Scientist: This site offers exposed strand edges that need hydrogen-bond partners, greasy side chains that need cover, and a more polar helical patch alongside. How can one small protein satisfy all three? The target is a peptidoglycan-binding domain-containing protein from Desulfosarcina ovata: MNVPWTLKLGIQEYQGKTDNDGHVNVSIPPGYSQAQMRVGPENDTEEFILRLGYLDPVELLRGIQQRLRNLGYHCPITGEFEETTRKALCSFQIQNNLKVSGEADRNTVSALKRLHGA

The starting design is a 68-residue minibinder: MKKVELRIFYYKDGILKEKDIKFEVSDDTVPLSVYLKEKDGKITLEGAYYFDKDGKLLYTDFQEVEKQ

A model of the two together, with the target as the first chain:
């Protein structure tokens, strides 16, 4: 890939190029809730709005969904226990050699917090 | 500056994958990691990972801005 990118935070702007796999790793000042990212050559850029986040407690369903999403599972952050949530829990349980209950049982929640790091 | 490493798992094309993410952080900065993919000549954002000053991974949402 190796394409240019810019990241705007308020009035501050950062820039660089992606690596070959399309990854960007950048250190930014804390405290911004939103960032604007542009990617691609000058005449053909794509633009994204990033809503820099927060993390709900792991005891809340939204917090479980957020952690599953951060761990790469397909899990919309709805606050409701949906089939997509159940499937993501099953996938997480399989990957981590847990009982495949499809539920946020005690062992699953403990593993989520440990692997996610919070 | 110090280096921090995080392992993430992500779901791509029906397959669960694993990736190590490395950062350099200072007292006044926090890490942001973004993953981009090209599909049909268009760049899309696949994921974004943002950490607070204590090193906790937070949740980040994103959306594409349509061109005029």

Colleague: All structures and effects here come from a prediction model, and real binding may differ. The binder's third strand pairs with the target backbone from Gly22 to Ile28, while its fifth strand and following loop run along target Glu47 to Tyr54.

Scientist: If we introduce P31F and Y49F, should we expect the binder to improve?

Colleague: Yes, an improvement is expected. Binder Pro31 only grazes target Val26, whereas Phe31 lies against Asn25 and Val26. Binder Phe49 settles on target Asn70, which the tyrosine just brushes. Closer packing may help, though neither substitution is tested alone. This becomes the working design.

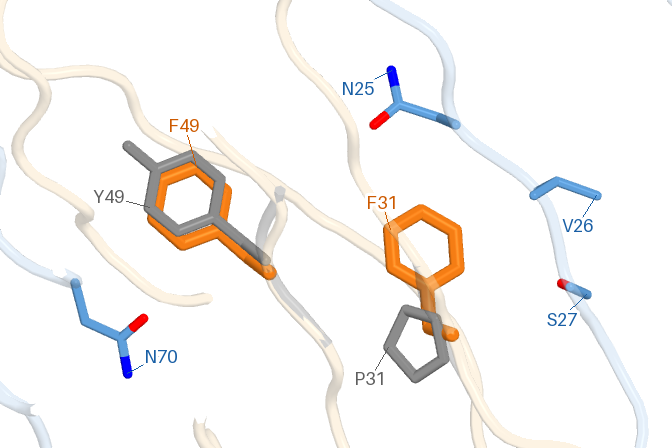
P31F and Y49F, with old side chains gray, new ones orange, and target Asn25, Val26, Ser27 and Asn70 blue. These views use one predicted model apiece and draw its polar contacts as dashes; some don't hold up in repeat predictions, and the text doesn't count them.

Scientist: Briefly: L45N with F62Y, and binding?

Colleague: They are predicted to impair it severely. Binder Leu45 rests on target Phe48, but Asn45 finds no steady partner. The pose changes, with binder Tyr62 meeting target Leu55 and Ala118, where the phenylalanine skims Ile49, Leu50 and Arg69. Lost hydrophobic contact is a plausible cause, but either substitution could be responsible.

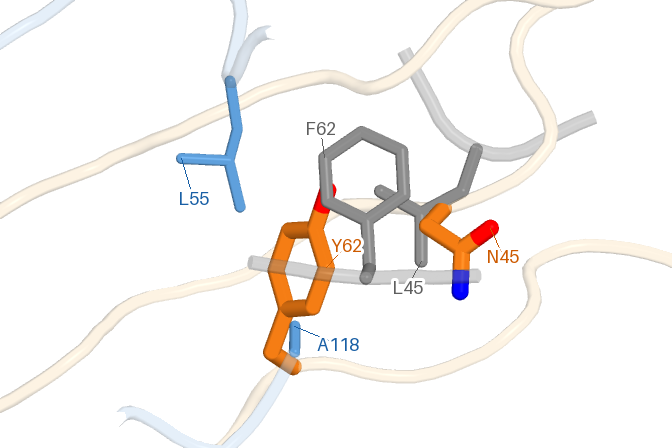
L45N and F62Y with target Leu55 and Ala118, the old binder overlaid on the new pose.

Scientist: Does the V65F variant enhance binding?

Colleague: No, it reduces predicted binding. Binder Val65 touches target Glu47, Phe48 and Ile49. Phenylalanine keeps the backbone hydrogen bond and packing with Glu47 but loses the other neighbours, suggesting that a compact, branched side chain fits better.

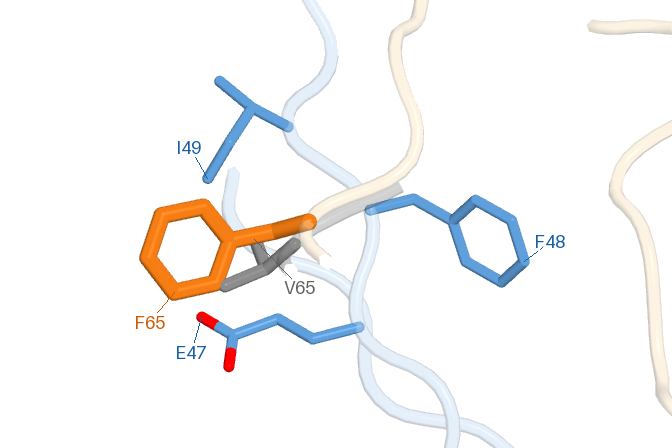
V65F beside target Glu47, Phe48 and Ile49.

Scientist: Is the variant with E38R and L58I worse at binding than the working design?

Colleague: Yes, it is predicted to be far worse. Binder residue 38 only skims the target's N-terminus either way. Binder Ile58 keeps leucine's contact with target Gly53, but loses Leu55 and a backbone hydrogen bond to Asn70. Branching nearer the backbone may fit poorly, although the arginine could contribute.

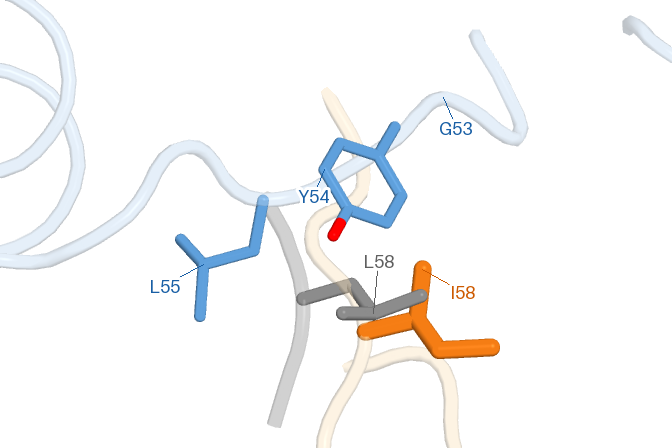
L58I beside target Gly53, Tyr54 and Leu55.

Scientist: Is the L57F variant predicted to be an improvement on the working design?

Colleague: No, a step backward. Binder Leu57 touches target Asn70 and His116, both in helices. The ring keeps His116 but trades Asn70 for Gly117 and Ala118, while binder Tyr50 and Leu58 lose target Gly53. Gains elsewhere apparently fail to compensate.

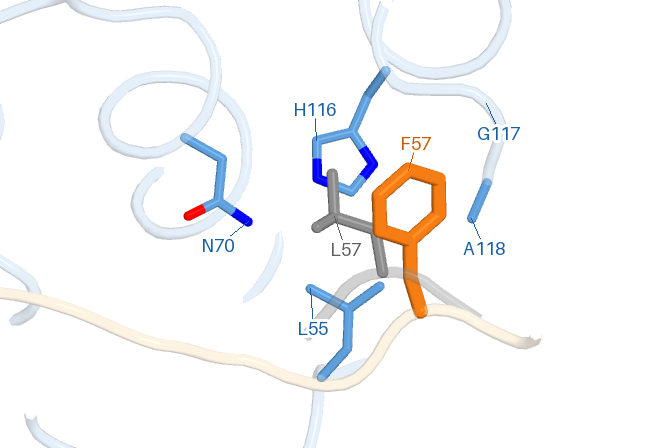
L57F with target Asn70, His116, Gly117 and Ala118.

Scientist: If we introduce Y11Q, should we expect an improvement?

Colleague: No, expect no meaningful change. Binder Tyr11 leans on target Gly72, while glutamine makes no lasting contact, so that packing seems dispensable. The working design keeps tyrosine.

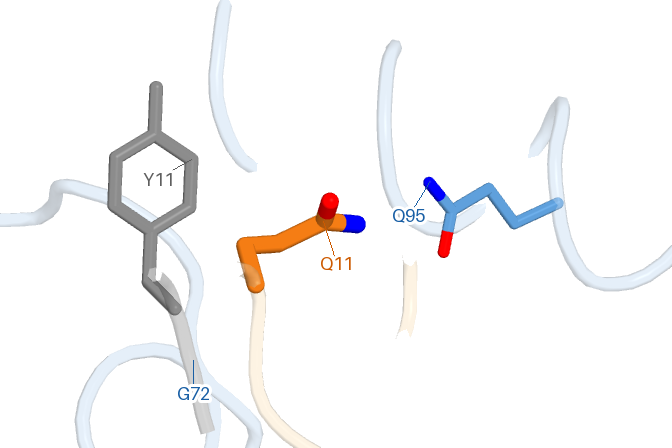
Y11Q with target Gly72 and Gln95.

Scientist: Briefly: L45Y and binding?

Colleague: It greatly impairs modelled binding. Binder residue 45 again loses target Phe48, and the pose changes. Since asparagine also loses that contact, the position probably needs a nonpolar side chain of moderate size.

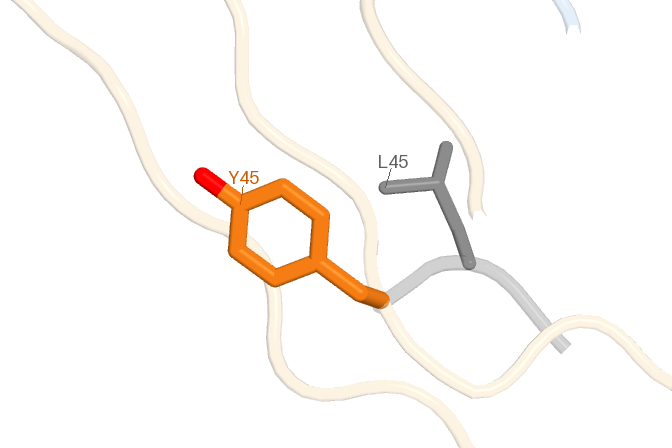
L45Y, with the old binder overlaid on the new pose.

Scientist: Does the E64G variant enhance binding?

Colleague: No, predicted binding falls sharply. Binder Glu64 sits near the like-charged target Glu46, but also lies against Phe48. Glycine removes both interactions and merely brushes target Ile49. Lost packing and a floppier strand may outweigh any relief from repulsion.

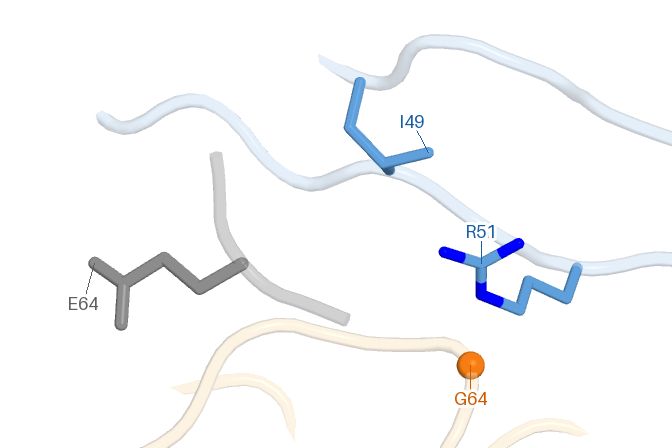
E64G with target Ile49 and Arg51, the old binder overlaid on the new pose.

Scientist: Is the variant with K19N and E38R worse than the working design?

Colleague: Yes, much worse in the prediction. Binder Lys19 lies along target His23 and hydrogen-bonds to it. The variant adopts another pose, with Asn19 on target Phe48 and Arg38 forming a salt bridge with target Glu46, whereas Glu38 grazes target Met1. That bridge apparently cannot replace the original arrangement, though the blame cannot be divided between the substitutions.

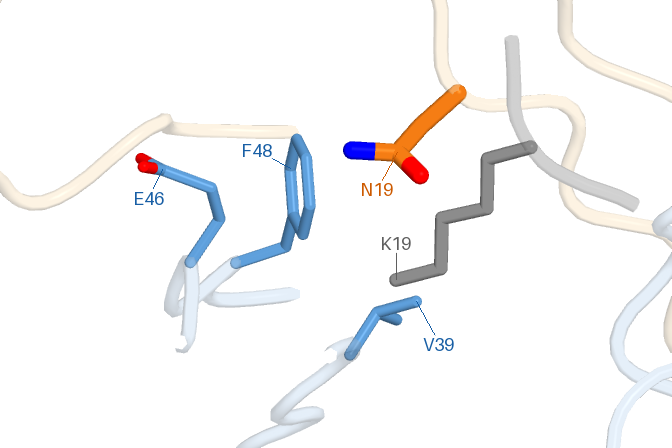
K19N with target Val39, Glu46 and Phe48, the old binder overlaid on the new pose.

Scientist: Would the L16R variant be an improvement on the working design?

Colleague: Yes, a predicted improvement. Binder Leu16 touches target Gly72 and Tyr73. Arginine keeps the Tyr73 contact and hydrogen-bonds to the backbone of target Leu71. Its long stem and polar tip probably suit this spot, where a helix ends and carbonyls can lack partners. Arg16 is carried forward.

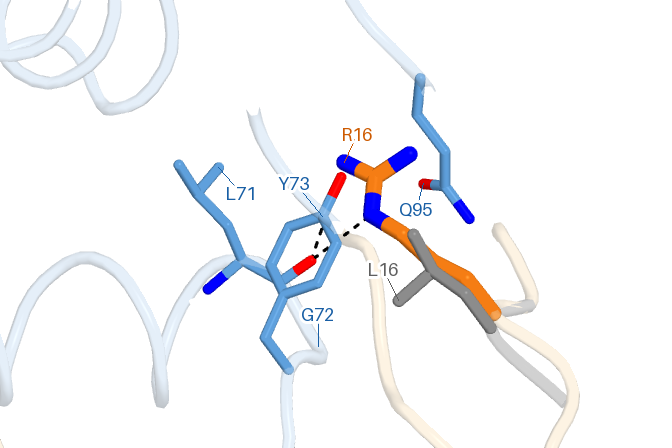
L16R with target Leu71, Gly72, Tyr73 and Gln95.

Scientist: If we introduce Q63N, should the binder improve?

Colleague: No, expect a decline. Binder residue 63 pairs with the backbone of target Ile49 either way, so the contacts leave this unexplained. Asparagine's lower preference for strands is one possibility.

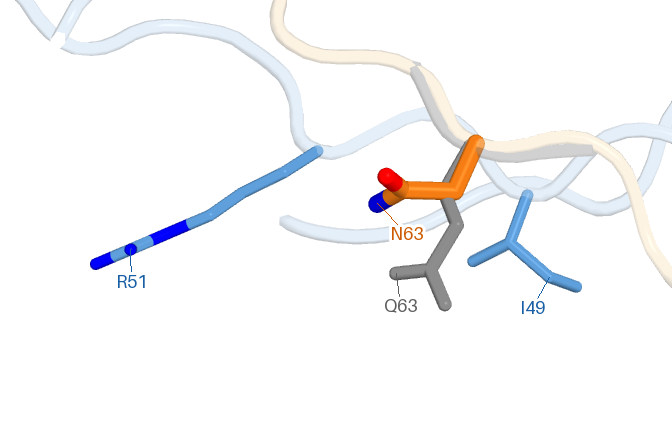
Q63N beside target Ile49 and Arg51.

Scientist: Briefly: Y59F and binding?

Colleague: It improves computed binding. Binder Phe59 keeps tyrosine's contacts with target Tyr54, Gln66, Arg69 and Ile77, and its backbone now bonds to Gly53 as well as Tyr54. Dropping the hydroxyl may let ring and strand seat better. Phe59 joins the working design.

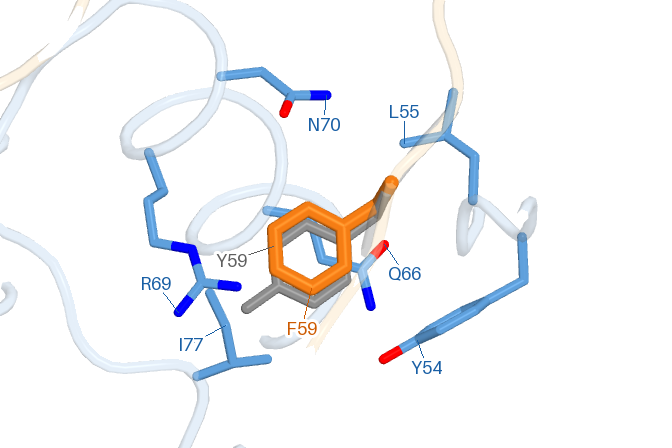
Y59F among target Tyr54, Gln66, Arg69 and Ile77.

Scientist: Does the Y50R variant enhance binding?

Colleague: No, it is expected to reduce binding greatly. Binder Tyr50 covers target Leu52 and Gly53. Arginine still touches Leu52 and hydrogen-bonds to the Gly53 backbone, but the binder's first strand loses contacts with target Gly72, His23 and His74. The ring may support the wider interface better than a flexible, charged chain.

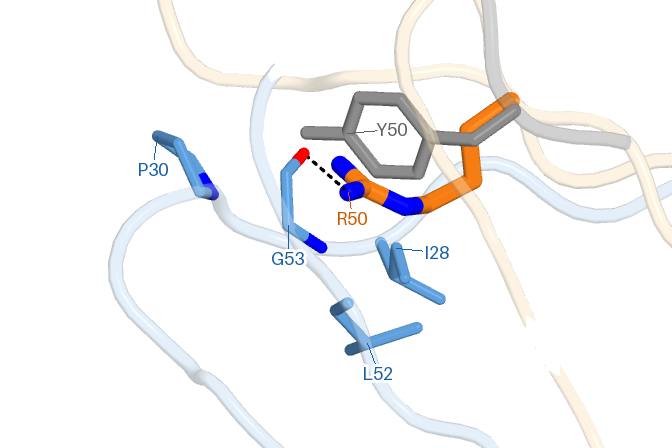
Y50R with target Ile28, Pro30, Leu52 and Gly53.

Scientist: Is the E64D variant worse at binding than the working design?

Colleague: Yes, it is predicted to be worse. Binder Asp64 still touches target Phe48 and avoids the close approach to Glu46, yet contacts with target His23, Thr18 and Val3 disappear elsewhere. Aspartate, like glycine, suits strands less than glutamate does, which could explain both declines.

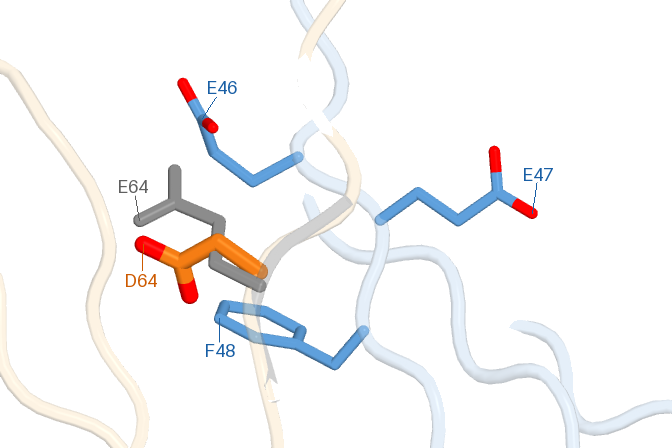
E64D beside target Glu46, Glu47 and Phe48.

Scientist: Is the T44V variant predicted to improve on the working design?

Colleague: No, they are roughly equal. Binder Thr44 rests against target Phe48, while the similarly shaped valine only grazes it. That contact seems to matter little, and threonine stays.

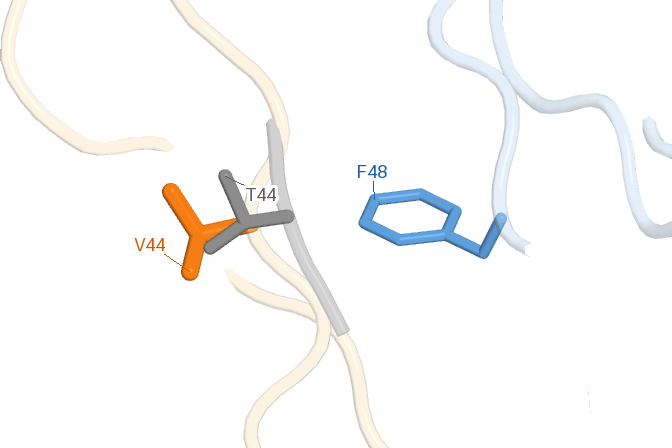
T44V beside target Phe48.

Scientist: If we introduce S33E, should we expect a better binder?

Colleague: No, expect about the same. Binder Ser33 hydrogen-bonds to target Asn25, whereas glutamate lies against it, and binder Lys19 loses its salt bridge with target Asp19. These changes seem tolerated, and serine stays.

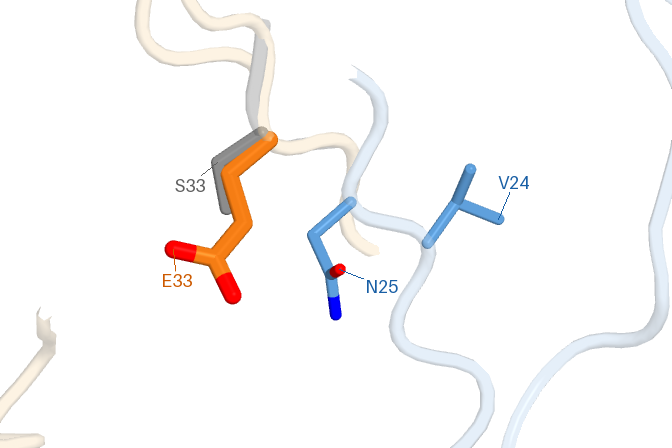
S33E beside target Val24 and Asn25.

Scientist: Which design comes out best overall?

Colleague: The one carrying L16R, P31F, Y49F and Y59F, which is predicted to be far better than the start and has a confidently modelled interface: MKKVELRIFYYKDGIRKEKDIKFEVSDDTVFLSVYLKEKDGKITLEGAFYFDKDGKLLFTDFQEVEKQ

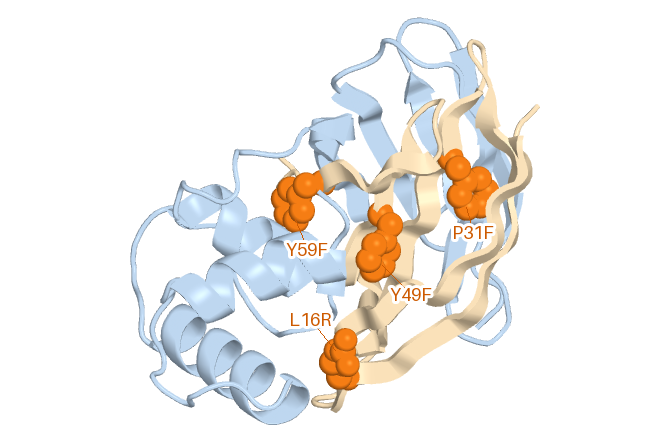
The final complex, with the target pale blue, the binder pale orange, and the side chains from L16R, P31F, Y49F and Y59F as orange spheres.

Scientist: What does this target want from a binder?

Colleague: The predictions favor backbone pairing along both target edges, through binder Val30, Leu32, Val34 and Leu36 on one side and Phe59, Asp61, Gln63 and Val65 on the other. Around target Phe48, they favor the binder's modestly sized nonpolar Leu45 and Val65, plus Glu64 despite its charge. Toward the helices, they favor binder Leu57 and probably Leu58, rings at Tyr50 and Phe59, and Arg16 reaching the target backbone. Binder Phe31 and Phe49 are supported as a pair, while positions 11, 33 and 44 tolerate the substitutions tried.

They disfavor aromatic rings at binder positions 45, 57 and 65, arginine at 50, and shorter, poorer strand formers at 63 and 64. A new hydrogen bond or salt bridge appears useful only when the surrounding interface survives.